A methionine on a surface loop marks this binding site, next to helices bearing greasy side chains and several arginines. The target is the ATPase component of an ABC-type multidrug transport system from Thermoprotei, and the binder is a 64-residue minibinder. Every structure and outcome here is a computed prediction, and none comes from an assay.

Target sequence: MDVIETEDLRKVYPNGVEALKGVSVRLSARVPCIIGRNGAGKTTLVRILSTQLRPTSGRARVLGLDVVADREALRRRICSIPQEARPMGVASPYEHVVMYLVARGWSMSEAKQAARRVLKDVGLGNFMDIATDELSGGMKRKVFLAMALAAQAELTFLDEPTAGLDPLSRLETWGAMRQLKSYILLTTHDMEEAQTLCEYLVLLDSGRVIAQGTLEELMRPLQGKVRVEGYGDISIGGMRISYMTPEEARGLISDGLKVTIRPVNLDDVFIINGIRPLSEDEGNGEA

Starting binder: MFDLFKHVRKGNKKDLPGFFGPLLERVKKRLKKKGNEEEIKKKLKELKEEMKRFFSTILLFFYN

Co-folded model of the target and the binder:
């Protein structure tokens, strides 16, 4: 039932940094997500779950297998696209997918056939023989998504898959991601991406789980409310913030106060838990 | 490139030499059209580093 399960998962790097401070989660959604600022521990968690890094203490299981004891068996069933993934620039998309599948144990004939199909499916059909250096950043990301699509893994890890992309490229990448049939663990610091793609959210800050649930569950304390900027008891970066009904907010304007009214989003879940919002520190996923 | 075969599943290792020879040939031809001899040599060194990085990060599941 649970695709991912951790119990008091901790990681301390040799330099003394404690990246995970006792993370416990049980994830069964098809697209669970780890949401947090850069430095919150997202990549460390993904590396442990995808068998790239051993935890200092605690336990982690993926697809019912222990990430340490069952590492080899687990690796055959997952696919991981790290944030720092860069293509072999002089190689074509076709060459990437074929090489990847052969390395995963496919025959050359099967790999070639699958490569042609998945590249067409992600919209790279007319580019499969062109050196990847000649592609846009968004198209380069589609090469990695084509590899993931072809792999037919049971669980795919996507570590900040749209970081640094322009808005149009991000939408195209989301489209390609939707073709994956596997379970997907997605990490992001972009609230729009999280709200658009994630079925279950784990809010991570400074190595700890702050909150978790569906978007609806996390937003419940804010239901029926708007964020008012310029008034209130909460202070973020010099901005006064409060949460109230739209009727109450209109009353402030009628009383002559200069305020800005905005819809609530995931940043507000961080704010009400006393944590700096994603947009304050790193902005949205466009940077 | 030689290190790649060290970590690939046994049953499919025989196919990799046949793939990489033509890949390298294709890459060399593209590079010859785009630059002089020094630039080609530099790009081939970059390709080797890219391949190592590619297999050590993307294919870690079969690399260790």
């Amino acid at each position: 039932m649970d695709v991912i399960e951790t119990e008091d998962l901790r990681k301390v790097y040799p330099n003394g940094v404690e990246a995970l401070k006792g993370v416990s989660v049980r994830l069964s959604a098809r697209v669970p997500c780890i949401i947090g600022r850069n430095g919150a521990g997202k990549t460390t968690l993904v590396r442990i779950l995808s068998t790239q890094l051993r935890p200092t203490s605690g336990r982690a299981r993926v697809l019912g297998l222990d990430v340490v004891a069952d590492r080899e068996a687990l690796r055959r069933r997952i696919c991981s696209i790290p944030q720092e993934a860069r293509p072999m620039g002089v190689a074509s998309p076709y060459e990437h997918v074929v090489m990847y599948l052969v390395a995963r144990g496919w025959s050359m004939s099967e790999a070639k056939q699958a490569a042609r199909r998945v590249l067409k499916d992600v919209g790279l059909g007319n580019f499969m023989d062109i050196a990847t250096d000649e592609l846009s950043g968004g198209m380069k990301r589609k090469v990695f998504l084509a590899m993931a699509l072809a792999a037919q893994a049971e669980l795919t890890f996507l570590d900040e898959p749209t970081a640094g992309l322009d808005p149009l490229s991000r939408l195209e990448t989301w489209g390609a991601m939707r073709q994956l049939k596997s379970y997907i663990l997605l990490t992001t610091h972009d609230m729009e991406e999280a709200q658009t793609l994630c079925e279950y959210l784990v809010l991570l800050d400074s190595g700890r789980v702050i909150a978790q649930g569906t978007l609806e569950e996390l937003m419940r304390p804010l239901q029926g409310k708007v964020r008012v900027e310029g008034y209130g008891d909460i202070s973020i970066g010099g901005m006064r913030i409060s949460y109230m009904t739209p009727e109450e907010a209109r009353g402030l304007i009628s009383d002559g106060l200069k305020v800005t009214i905005r819809p609530v989003n995931l940043d507000d879940v961080f704010i009400i838990n006393g944590i700096r919002p994603l947009s304050e520190d790193e902005g949205n996923g466009e940077a | 490139m030689f290190d790649l075969f060290k970590h690939v599943r046994k049953g499919n290792k025989k196919d990799l030499p046949g793939f990489f020879g033509p890949l390298l040939e294709r890459v060399k031809k593209r590079l010859k059209k785009k630059g002089n001899e020094e630039e080609i040599k530099k790009k081939l060194k970059e390709l080797k580093e890219e391949m190592k990085r590619f297999f050590s990060t993307i294919l870690l599941f079969f690399y260790n």

Each trial mutates the binder and is compared with the working design, the best so far.

## Trial 1: T57I

The binder's Thr57, in helix 3, rests on the target's Pro82. Should we expect T57I to leave binding intact, or change it? Leave it intact, the prediction says. Isoleucine meets the same proline, so trading a hydroxyl for more hydrocarbon seems to add little.

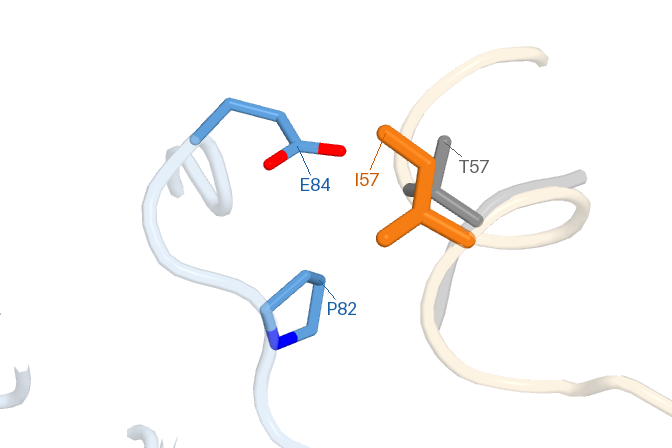
T57I beside Pro82 and Glu84, with the old side chain gray, the new one orange and target residues blue. Dashes in these pictures mark polar contacts in a single prediction; the text goes by what most predictions agree on, which may be fewer bonds.

## Trial 2: F54H

The binder's Phe54 nestles among the target's Met88, His96, Phe144 and Met147. Is predicted binding lower or higher after F54H? Lower. The variant cannot be placed reliably, probably because a smaller, polar ring suits this oily pocket poorly.

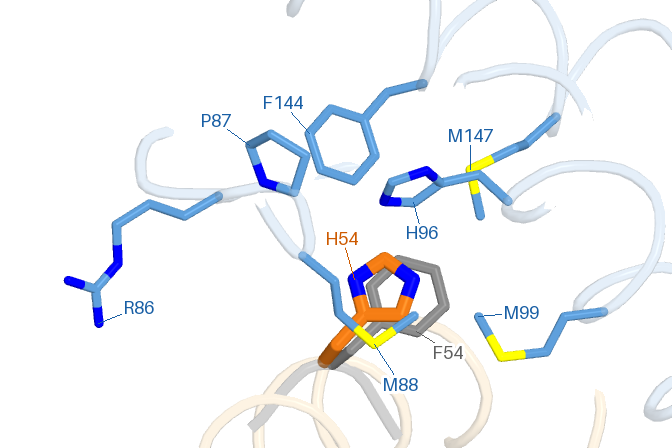
F54H with the target's Met88, His96, Phe144 and Met147.

## Trial 3: R30E

Arg30, in the binder's helix 2, just grazes the target's Val90 and Ala131. Is R30E a gain or a loss? Seemingly neither; the prediction is a wash. Glutamate finds no lasting partner, and reversing a charge this peripheral apparently costs little.

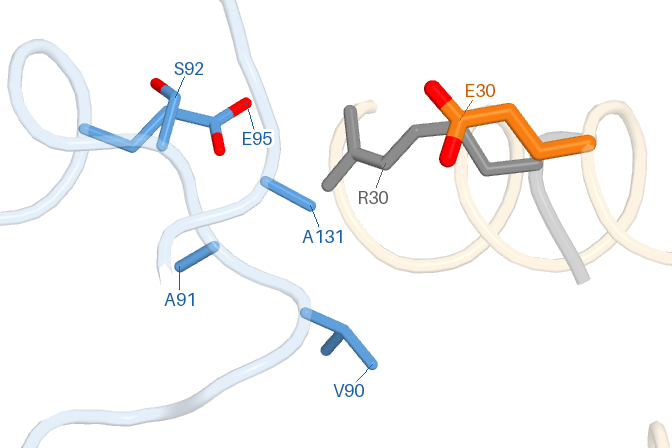
R30E near the target's Val90, Glu95 and Ala131.

## Trial 4: F61I

The binder's Phe61 lies against the target's Ser50, Arg75 and Ile78 through Ser80. Does the F61I variant bind less or more avidly than the working design? About equally, as modelled. Isoleucine only brushes the target's Ala103 and Arg104, suggesting that the ring's broad contact is dispensable.

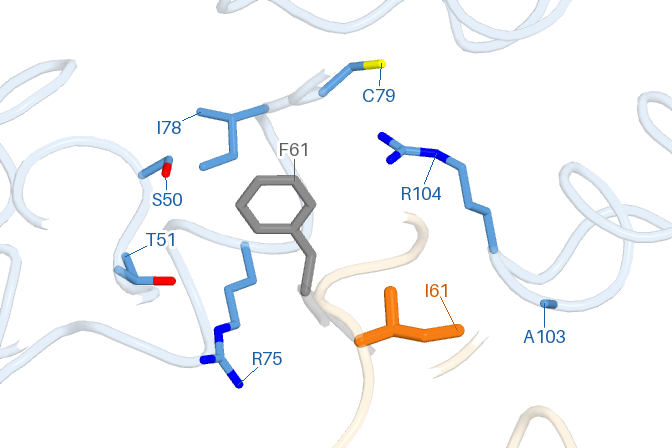
F61I with the target's Ser50, Arg75, Ile78, Ala103 and Arg104.

## Trial 5: N64W

Asn64 ends the binder, in faint contact with the target's Arg71 and Arg75. Does N64W alter the binder's hold? No, the predicted hold is much the same. Tryptophan leans on Arg75 and hydrogen-bonds to it through its own backbone, but contacts at a chain end may be too mobile to matter.

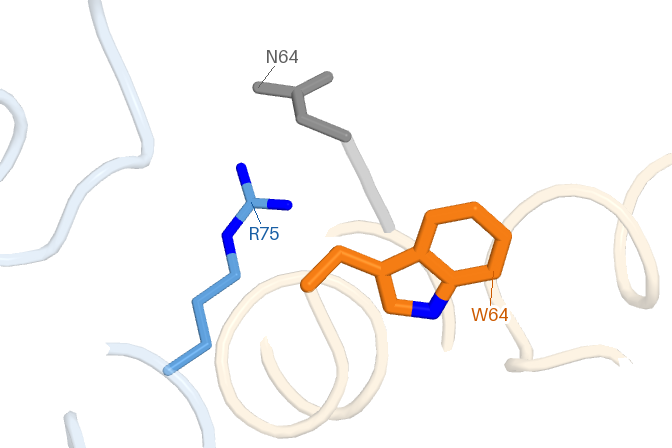
N64W beside the target's Arg75.

## Trial 6: I58M

The binder's Ile58 sits against the target's Pro82, Tyr100 and Phe144. Should we expect I58M to preserve binding, or change it? Preserve it, by the calculation. Methionine keeps Tyr100 and Phe144 and swaps Pro82 for Met147, so one sizeable hydrophobic side chain can apparently replace another.

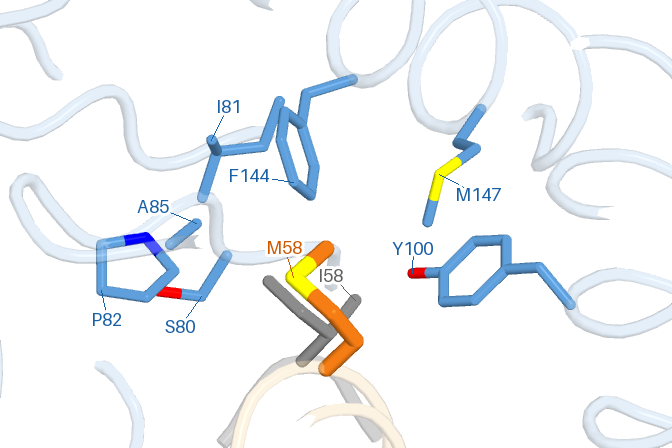
I58M among the target's Pro82, Tyr100, Phe144 and Met147.

## Trial 7: R53H

The binder's Arg53 holds its positive charge near another, the target's Arg86. Is computed binding lower or higher after R53H? Neither; essentially the same. Histidine lies against the target's Glu84 and Arg86 and hydrogen-bonds to their backbone, which looks like an even exchange.

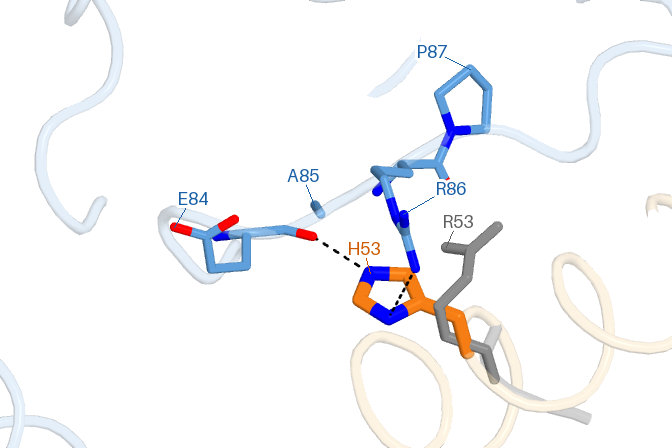
R53H along the target's Glu84, Ala85, Arg86 and Pro87.

## Trial 8: R30W

The binder's Arg30 still only skims the target's Val90 and Ala131. Would you call R30W a gain or a loss? The prediction suggests neither. Like glutamate, tryptophan makes no persistent contact, so its large ring probably goes unused.

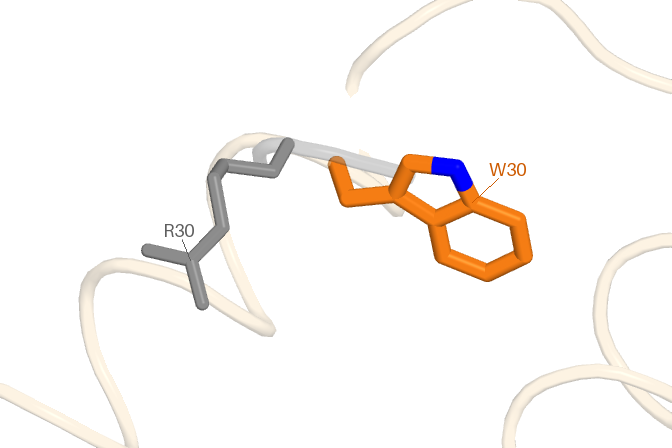
R30W, with no target residue close enough to draw.

## Trial 9: F19E

Phe19, in the binder's helix 2, covers the target's Glu95, Val98, Met99 and Met108. Does the F19E variant bind less or more avidly? More avidly, in the prediction, and it becomes the working design.

Glutamate touches the target's Val102, and the binder shifts. Its Phe20 also reaches Val102 and its Leu23 settles on Val98 and Met99, while its Val27 and Phe61 give up contacts. The benefit may come from removing the ring and letting helix 2 reseat, since the new charge forms no salt bridge.

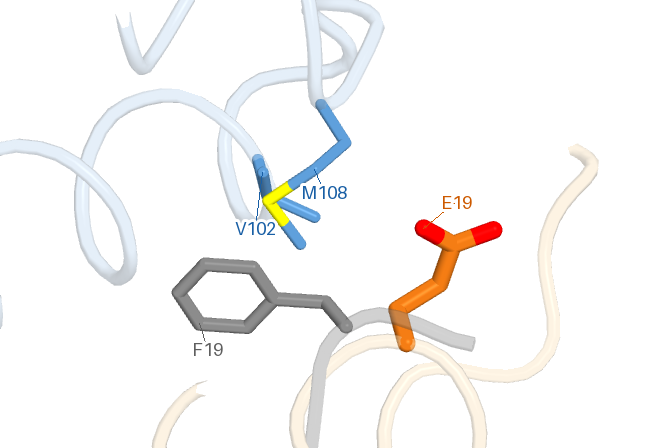
F19E with the target's Val102 and Met108.

## Trial 10: F61I with Glu19

The binder's Phe61 now rests on the target's Arg75 and Arg104. Does F61I change the hold in this setting? No, the modelled hold is about the same. Isoleucine retains Arg75, and again the ring appears optional.

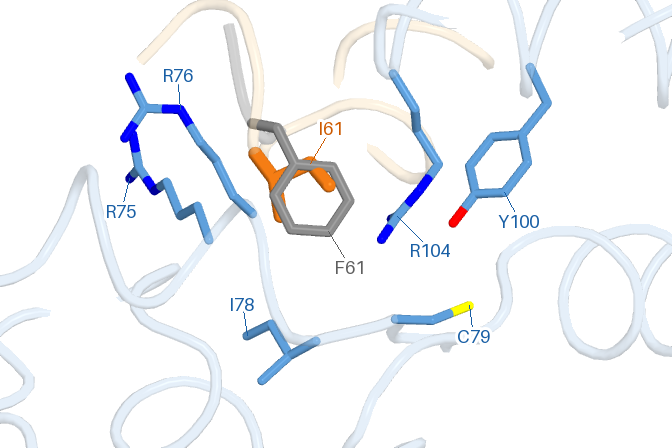
F61I near the target's Arg75, Ile78 and Arg104.

## Trial 11: T57I with Glu19

The binder's Thr57 now only grazes the target's Pro82. Should we expect T57I to leave binding intact, or change it? Change it, much for the worse, according to the prediction. No dependable binding arrangement emerges. The contacts do not explain why, but a mutation tolerated in one design evidently needs retesting in the next.

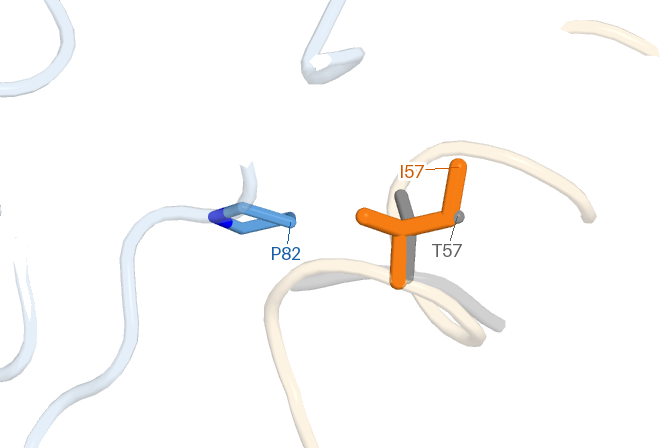
T57I beside the target's Pro82.

## Trial 12: F62E

The binder's Phe62 leans on the target's Arg104. Is predicted binding lower or higher after F62E? It is about level. Glutamate lightly touches the target's Thr51, Arg71 and Arg75 without forming a salt bridge. These positive surroundings may help offset the lost ring.

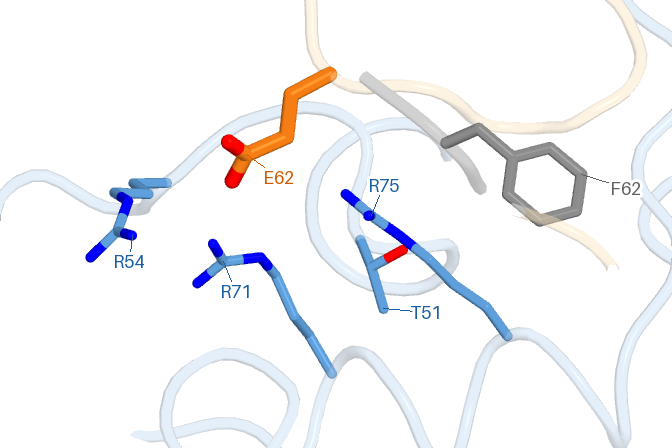
F62E near the target's Thr51, Arg54, Arg71 and Arg75.

## Trial 13: M51F

The binder's Met51, in helix 3, contacts the target's Met88 and Met99. Is M51F a gain or a loss? A large predicted gain, and it joins F19E in the working design.

Phenylalanine keeps both partners, and a rigid ring plausibly fits between these pliable, sulfur-bearing side chains more snugly. Helix 2 also gains contacts: the binder's Leu23, Leu24 and Arg26 meet the target's Met108, Met99 and Glu95, respectively. The binder's Lys43 leaves Val90, and its Ile58 leaves Pro82.

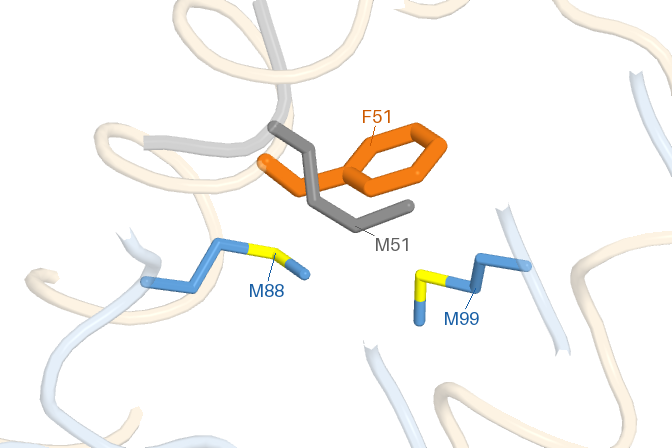
M51F with the target's Met88 and Met99.

## Trial 14: D3Y

Asp3, in the binder's opening loop, has no regular contact with the target. Does the D3Y variant bind less or more avidly? Far less avidly, as computed. Tyrosine also stays off the target, yet the binder's Ile58 loses the target's Ala85 and Met147. The effect seems indirect, and its cause is unclear.

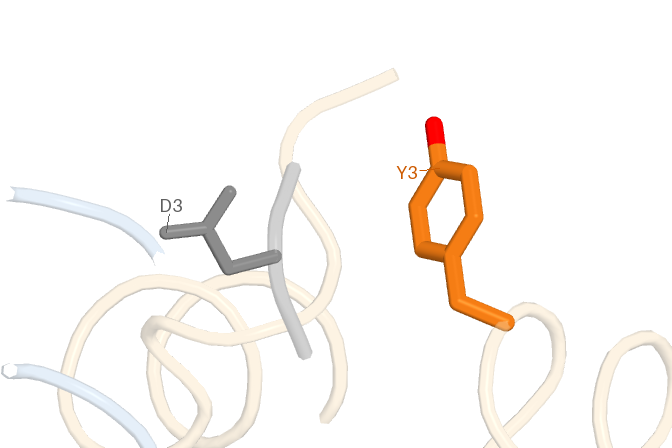
D3Y, with no target residue close enough to draw.

## Trial 15: R53A

The binder's Arg53 now lies along the target's Arg86, despite their like charges, and hydrogen-bonds to the backbone of Pro87. Does R53A affect the hold? Yes, the predicted hold is greatly reduced.

Alanine loses touch with the target and the binder moves, its Glu19 and Phe20 leaving Val102 and its Leu23 leaving Val98. Since histidine served in the starting design, reaching this loop and bonding to its backbone probably matter more than charge.

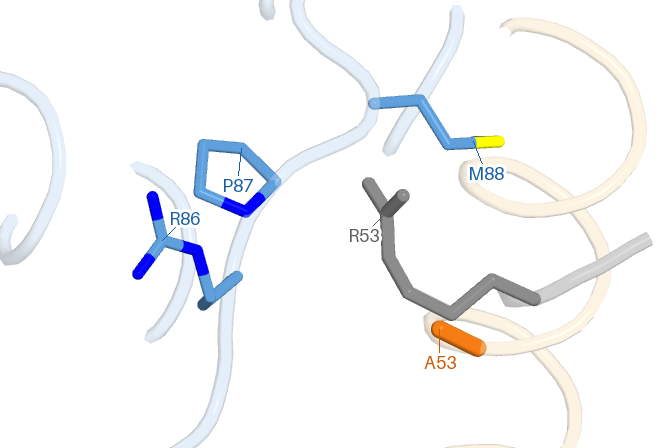
R53A with the target's Arg86, Pro87 and Met88.

## Trial 16: I58A

The binder's Ile58 is surrounded by the target's Ala85, Tyr100, Phe144 and Met147. Should we expect I58A to preserve binding, or change it? Change it, with a steep predicted decline.

Alanine merely brushes the target's Ser80, and the binder slides. Its Glu19 gains a salt bridge to the target's Lys112, but helix 2 loses Val98 and Val102. A methyl group is probably too small for a pocket that accepts isoleucine or, earlier, methionine.

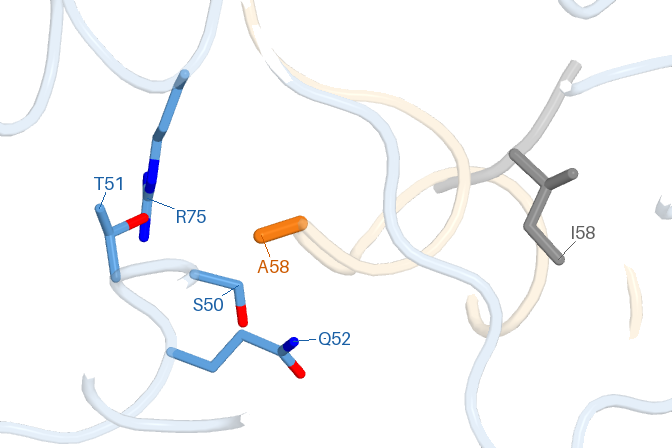
I58A with the target's Ser50, Thr51, Gln52 and Arg75.

## What this target wants

The best design is F19E/M51F, predicted to bind far better than the start, with a confidently modelled interface.

Final binder: MFDLFKHVRKGNKKDLPGEFGPLLERVKKRLKKKGNEEEIKKKLKELKEEFKRFFSTILLFFYN

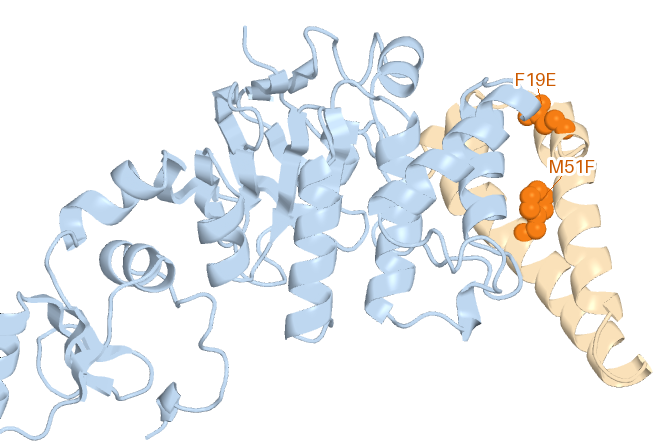
The final complex, with the target pale blue, the binder pale orange and the side chains changed by F19E/M51F as orange spheres.

The predictions favor a hydrophobic core on the binder's helix 3: Phe51 against the target's Met88 and Met99, Phe54 by Met88, His96 and Met147, and a substantial nonpolar side chain at 58 against Tyr100 and Phe144. Beside these, binder position 53 seems to need a polar side chain that reaches the backbone around the target's Arg86.

On helix 2, they favor glutamate over phenylalanine at 19, with the binder's Phe20, Leu23 and Leu24 covering the patch around the target's Met99. The binder's Arg26 and Arg30 form salt bridges with the target's Glu95 in the final model, though position 30 tolerates change in the starting design. Binder positions 61, 62 and 64 look permissive.

The predictions argue against histidine at binder position 54, alanine at 53 or 58, isoleucine at 57 once Glu19 is present, and tyrosine at 3, even though that position lies off the interface.